Designing a minibinder against Gypsy retrotransposon integrase-like protein 1

The target is Gypsy retrotransposon integrase-like protein 1.

Target sequence: MVRSGKNGDLHLKQIAYYKRTGEYHSTTLPSERSGIRRAAKKFVFKDKKLFYVGKDRKQNRLVIVSEEEKKKVLRECHENDTGAHHGISRTLTLVESNYYWTSVTNDVKQWVWLCI

Starting binder sequence: SSPALRRMARALAEVLEQRLGVTEFSPGQILTAADDDPEPRPGESDAERDERQMRTAVRAIARRIGVSEERLYGELQEALQ

Backbone model:
Amino acid sequence: MVRSGKNGDLHLKQIAYYKRTGEYHSTTLPSERSGIRRAAKKFVFKDKKLFYVGKDRKQNRLVIVSEEEKKKVLRECHENDTGAHHGISRTLTLVESNYYWTSVTNDVKQWVWLCI
Amino acid sequence: SSPALRRMARALAEVLEQRLGVTEFSPGQILTAADDDPEPRPGESDAERDERQMRTAVRAIARRIGVSEERLYGELQEALQ
């Protein structure tokens, strides 16, 4: 059962919809609209994808909202080409160099911990 | 952002794509550029505010793609007829 209120993935989907269409997603409450506009300033929509660029616009990290894609990214960043496993710090650096989602730090920690 | 401003942003995105071949500015990208100075000014009507916000976006975009602000705004006004 999905609990009421926003989670990080829903928030990112609402931002992506706004950046793509210029309209608010149906799950965005009227009271939340200004927050979506403010958050949208940290993102760029390009080539049908949402990128996090940050306040200073110096980043370019692909936004991931699919659990399947998160697992694929975590697996790829945790293992090198030879199958050896990186620790938390190296895995997080690799993920954050190219990807963005709100729980990325915790997800990396959990992924590496479960591998041990 | 007002319904009128959102309609203008969609129209500008369409002008950029269809008339100028520029696809990097979605309606939400345009609205984000328009939202640089969002506060109403003394004596400013809603329509004047919408026009000011759209001119802010048009100026920024025209600079980035190398066309005159006047040309781009004129194309938008024509599309809104």
């Amino acid at each position: 059962m999905v609990r009421s209120g926003k989670n990080g993935d829903l928030h990112l989907k609402q931002i992506a919809y706004y950046k793509r269409t210029g309209e608010y997603h149906s799950t965005t409450l009227p009271s939340e609209r200004s927050g979506i506009r403010r958050a949208a300033k940290k993102f760029v929509f390009k080539d049908k994808k949402l990128f996090y660029v940050g306040k200073d616009r110096k980043q370019n990290r692909l936004v991931i909202v699919s659990e399947e894609e998160k697992k694929k990214v975590l697996r790829e960043c945790h293992e090198n080409d030879t199958g050896a496993h990186h620790g938390i710090s190296r895995t997080l650096t690799l993920v954050e160099s190219n990807y963005y989602w709100t729980s990325v730090t915790n997800d990396v920690k959990q992924w590496v911990w479960l591998c041990i | 952002s007002s319904p009128a401003l959102r309609r203008m942003a969609r129209a500008l995105a369409e002008v950029l794509e269809q008339r100028l071949g520029v696809t990097e500015f979605s309606p939400g990208q345009i609205l984000t550029a328009a939202d640089d100075d969002p506060e109403p000014r003394p004596g400013e009507s809603d329509a004047e505010r919408d026009e000011r916000q759209m001119r802010t976006a048009v100026r920024a975009i025209a600079r980035r793609i190398g066309v005159s602000e006047e040309r781009l705004y004129g194309e938008l006004q024509e599309a809104l007829q």

Every structure and every effect on binding described here is a computational prediction, not a measurement.

The first variant changes binder residues Glu24 and Gln29 to Met, and is predicted to bind much more weakly than the starting design. Glu24, in a loop, only grazes target Phe45. Gln29, in helix 2, rests against target Val44 and Phe45 and hydrogen-bonds to Lys19 and the Phe45 backbone. Methionine lacks the amide for those bonds, which may explain the loss. The starting sequence remains the working design.

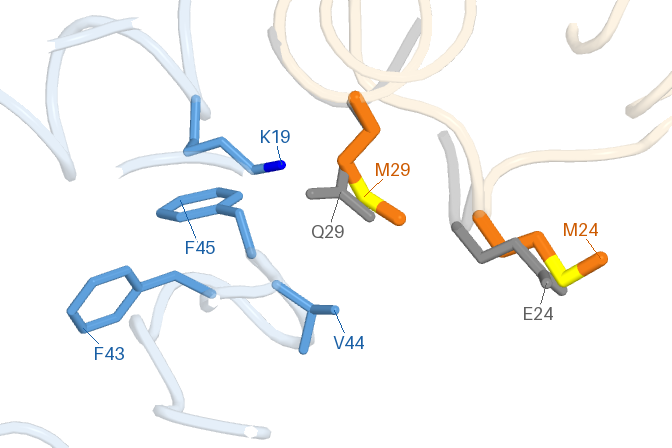
Gln29 to Met and Glu24 to Met near target Lys19 and Phe45, with old side chains gray, new ones orange and target residues blue. Throughout, dashed lines are the polar contacts of just the one model drawn; the text goes by what most predictions agree on, which may be fewer bonds.

Leu31 to Ala with Thr32 to Phe is predicted to be strongly deleterious. In helix 2, Leu31 lies against target Tyr18 and Gly22, while Thr32 hydrogen-bonds to target Lys19 and touches Lys41. Alanine offers less packing surface, and phenylalanine replaces a hydroxyl with a bulky ring. Neither edit is kept.

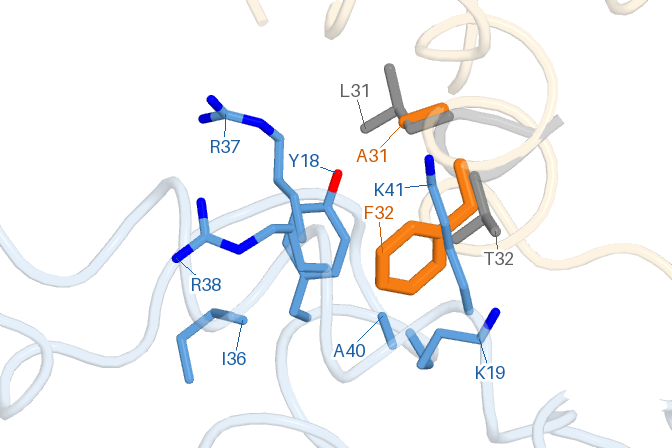
Thr32 to Phe and Leu31 to Ala near target Tyr18, Lys19 and Lys41.

Arg10 to Met with Leu31 to Met is predicted to be beneficial. Position 10, in helix 1, loses its salt bridge to target Glu23, and Met31 only brushes target Tyr18 and Gly22. Elsewhere, binder Arg6 gains contact with target Gly22, and binder Gln29 gains a backbone hydrogen bond with target Lys19. The binder may settle differently, since the edited residues' own contacts do not explain the gain. This variant becomes the working design.

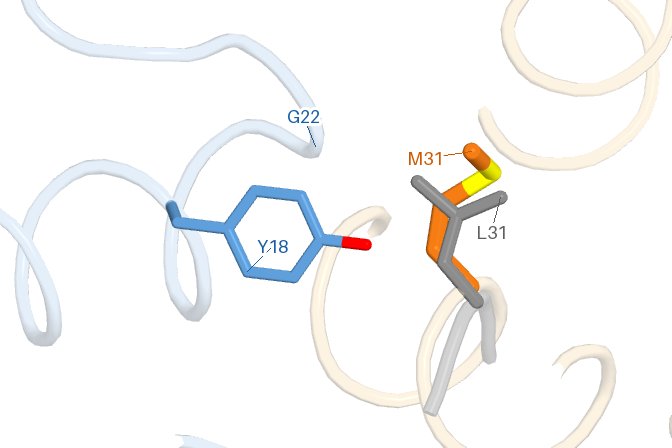
Leu31 to Met beside target Tyr18 and Gly22.

With Ser26 to Arg and Gln29 to Phe, the binder is predicted to bind far more weakly. Ser26, in the loop before helix 2, hydrogen-bonds to the backbone of target Lys19 and touches Arg20. Arginine may be repelled by these basic neighbors, while phenylalanine cannot make glutamine's side-chain hydrogen bonds. Both edits are dropped.

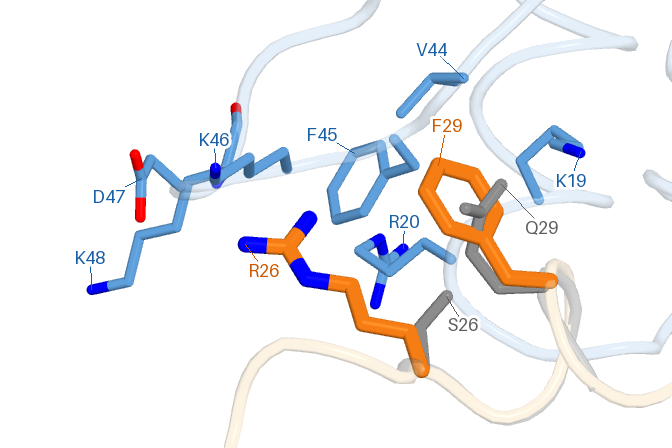
Gln29 to Phe and Ser26 to Arg near target Lys19, Arg20 and Phe45.

Changing both Pro27 and Asp35 to Trp is predicted to be highly deleterious. Pro27 begins helix 2 against target Thr21. Further along, Asp35 forms a salt bridge with target Arg37 and a backbone hydrogen bond to Lys41. The large rings may not fit, and the charge pair is forfeited. The working design stands.

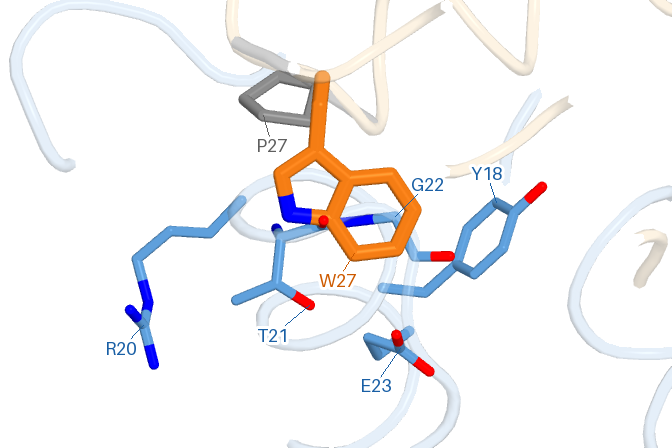
Pro27 to Trp near target Arg20, Thr21 and Gly22.

The next variant, Arg6 to Ile with Met31 to Pro, is predicted to bind much more weakly and is discarded. Isoleucine cannot keep the salt bridge from Arg6, in helix 1, to target Glu23. Met31 has little contact to lose, but proline could distort helix 2, which carries much of the interface.

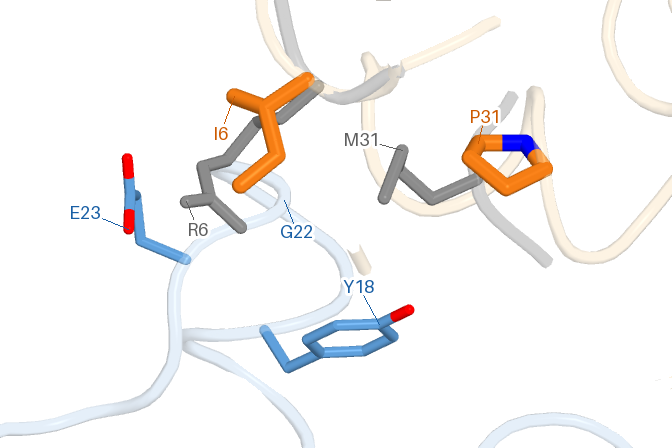
Arg6 to Ile and Met31 to Pro near target Tyr18, Gly22 and Glu23.

Ser26 to Tyr and Gln29 to Ile are together predicted to be strongly deleterious. Tyrosine has a hydroxyl, but probably holds it too far out to reach the target Lys19 backbone as serine does. Isoleucine offers no polar group to target Lys19 or the Phe45 backbone. Neither edit goes forward.

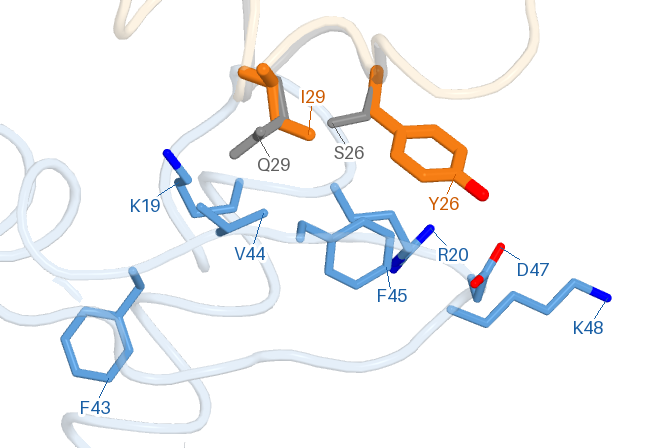
Gln29 to Ile and Ser26 to Tyr near target Lys19, Arg20 and Phe45.

A variant carrying Arg6 to Thr and Gln29 to Leu is predicted to bind far more weakly and is set aside. Threonine gives up the salt bridge to target Glu23. Leucine suits a helix and approximates glutamine in size, which suggests that filling the space beside target Val44 and Phe45 is not enough, though either edit could be responsible.

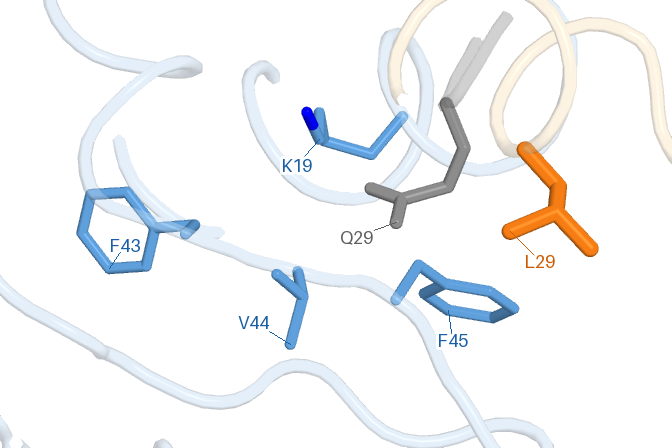
Gln29 to Leu beside target Lys19, Val44 and Phe45.

Pairing Arg6 to His with Pro27 to Phe is predicted to be severely deleterious. Histidine, shorter and mostly uncharged, is a poorer partner for target Glu23. Phenylalanine may crowd target Thr21 where the compact proline ring sat. The working design is unchanged.

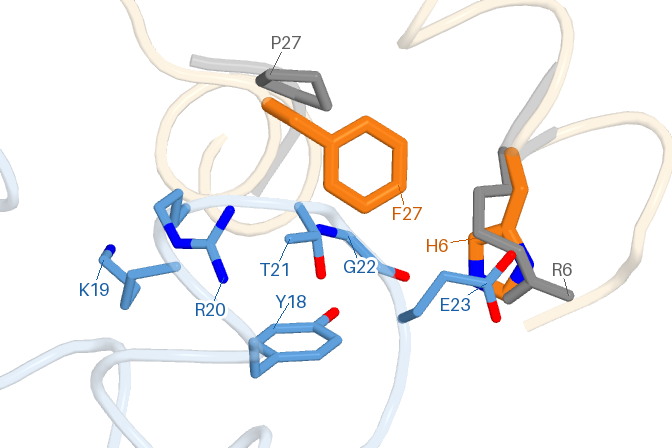
Arg6 to His and Pro27 to Phe near target Thr21 and Glu23.

After the edits Gln29 to Phe and Thr32 to Tyr, the binder is predicted to bind much more weakly. Both original residues, a helical turn apart, hydrogen-bond to target Lys19. Two aromatic rings would probably leave that lysine crowded and short of polar partners. The pair is rejected.

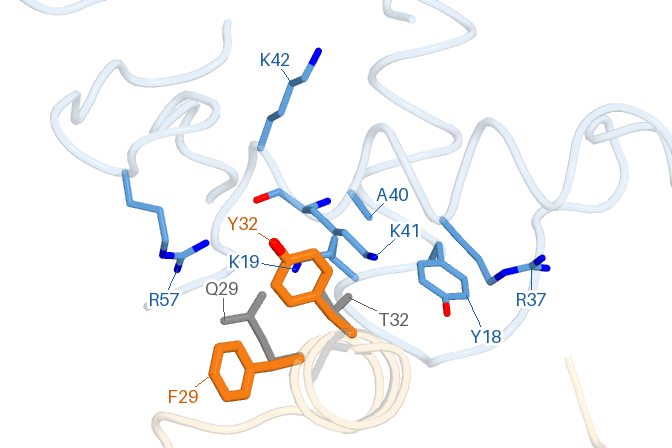
Gln29 to Phe and Thr32 to Tyr near target Lys19 and Lys41.

Ser26 to Glu with Asp35 to Gln is predicted to be strongly deleterious and is not retained. Glutamate complements the charge of target Lys19 and Arg20, but cannot donate serine's hydrogen bond to the backbone. Glutamine stays polar but cannot form a salt bridge with target Arg37. Either loss could account for the result.

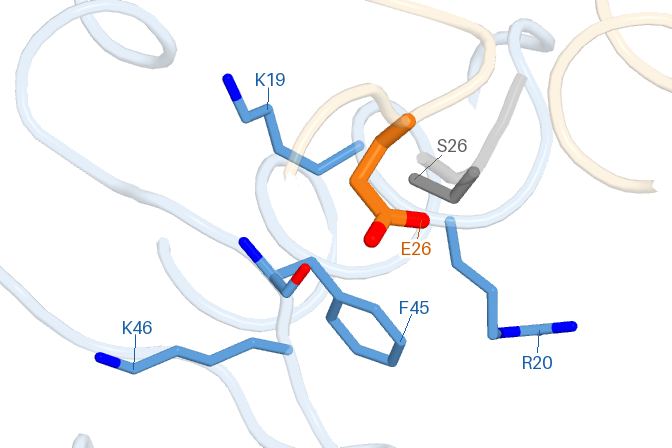
Ser26 to Glu near target Lys19, Arg20 and Phe45.

Ser1 to Phe and Gly28 to Asn give a variant that is predicted to bind far more weakly. The terminal Ser1 only skims target Tyr24 and Arg37, whereas Gly28, in helix 2, makes a backbone-to-backbone hydrogen bond with target Lys19. A side chain obstructing that close approach seems the likelier cause. Both edits are dropped.

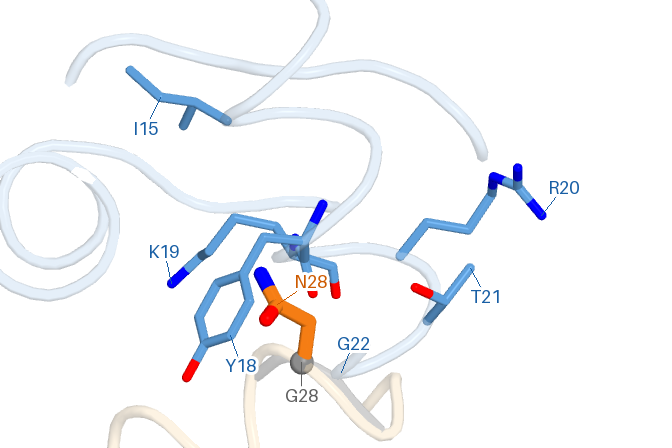
Gly28 to Asn near target Tyr18, Lys19 and Gly22.

With Arg6 to Pro and Gln29 to Glu, the binder is predicted to bind more tightly. Pro6 loses the salt bridge to target Glu23 and only grazes Gly22. Glu29 keeps the packing against target Val44 and Phe45 and the hydrogen bond to the Phe45 backbone, and now meets Lys19 through a salt bridge in place of the earlier hydrogen bonds. Adding charge while preserving shape plausibly helps, although the proline's contribution cannot be separated. Both edits enter the working design.

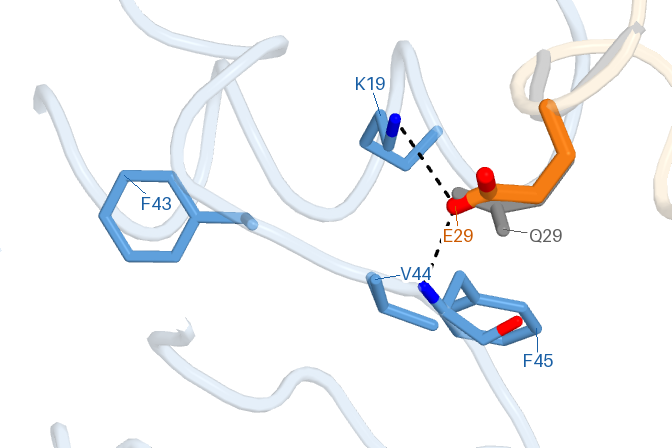
Gln29 to Glu beside target Lys19, Val44 and Phe45.

Ser26 to Phe with Glu29 to Ile is predicted to be highly deleterious. The edits remove both the hydrogen bond to the target Lys19 backbone and the salt bridge to its side chain. Extra hydrophobic surface near target Val44 and Phe45 apparently cannot compensate. The working design stands.

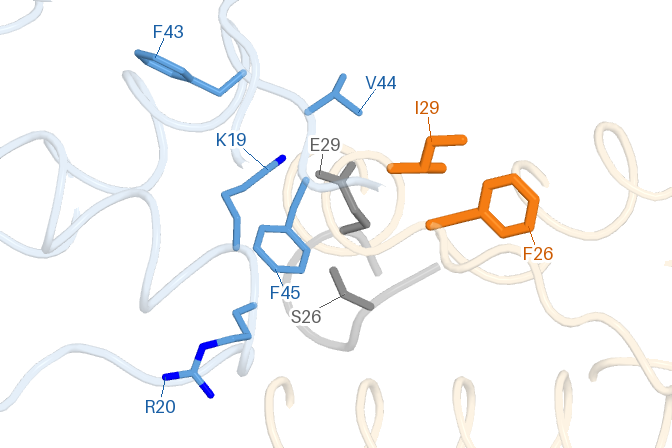
Glu29 to Ile and Ser26 to Phe near target Lys19, Val44 and Phe45.

A variant changing both Met31 and Thr32 to Gln is predicted to bind much more weakly and is discarded. Met31 touches the target only lightly, so Thr32 may be the greater loss. Glutamine can hydrogen-bond, but may be too long to sit against target Lys19 and Lys41 as threonine does.

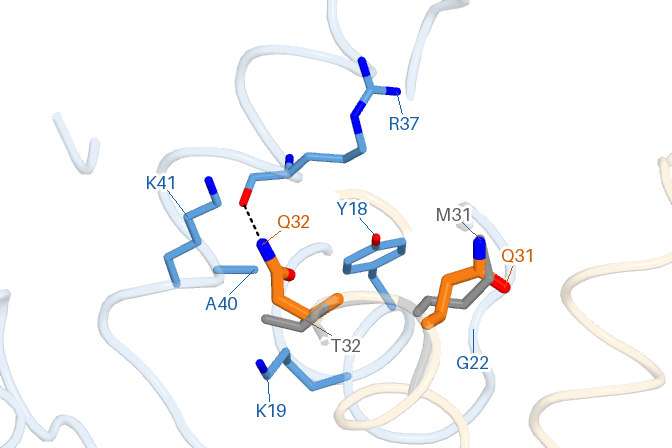
Thr32 to Gln and Met31 to Gln near target Tyr18, Lys19 and Lys41.

Glu29 to Gln with Asp35 to Gly is predicted to be strongly deleterious. The salt bridges to target Lys19 and Arg37 both lose their acidic partners. Earlier working designs accommodated Gln29, so suspicion falls more on glycine, which may also loosen helix 2. Neither edit is kept.

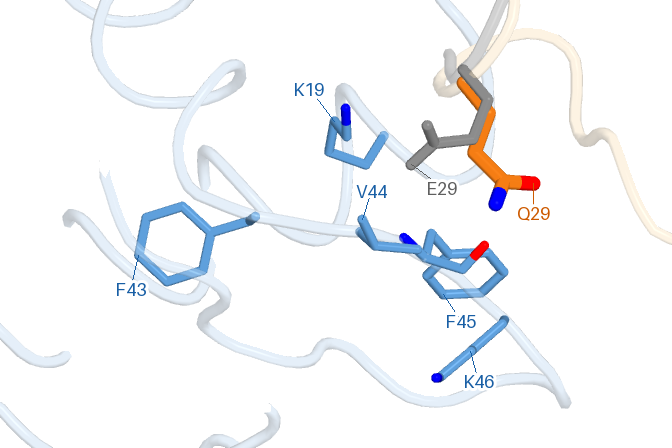
Glu29 to Gln beside target Lys19, Val44 and Phe45.

The best design overall carries Arg6 to Pro, Arg10 to Met, Gln29 to Glu and Leu31 to Met. It is predicted to bind much more tightly than the starting design, and its interface is modelled with confidence.

Final binder sequence: SSPALPRMAMALAEVLEQRLGVTEFSPGEIMTAADDDPEPRPGESDAERDERQMRTAVRAIARRIGVSEERLYGELQEALQ

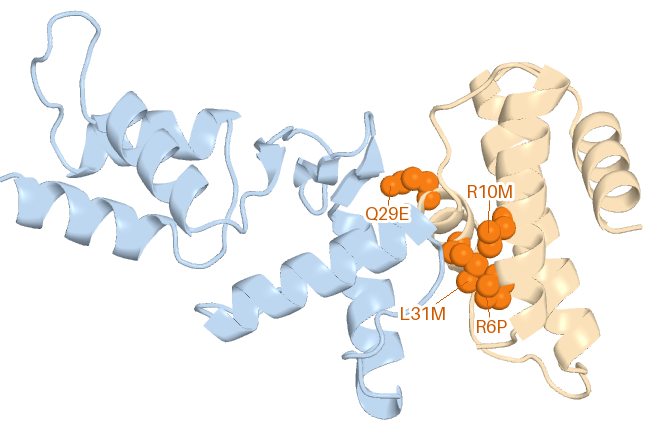
The final complex, with the target pale blue, the binder pale orange and side chains that differ from the start as orange spheres.

The predictions favor a binder that surrounds target Lys19 with compact or polar residues: Ser26 and Gly28 for hydrogen bonds to its backbone, Thr32 for a further hydrogen bond, and Glu29 for a salt bridge along with packing against target Val44 and Phe45. They also favor keeping the compact Pro27 against target Thr21 and the acidic Asp35 by target Arg37 and Lys41. The salt bridges from helix 1 to target Glu23 appear dispensable.

What to avoid is inferred, because the edits came in pairs and none of the rejected variants could be placed reliably on the target. Within those limits, the predictions disfavor hydrophobic residues at binder position 29, larger side chains at 26, 27, 28 and 32, proline inside helix 2, and loss of the negative charge at 35.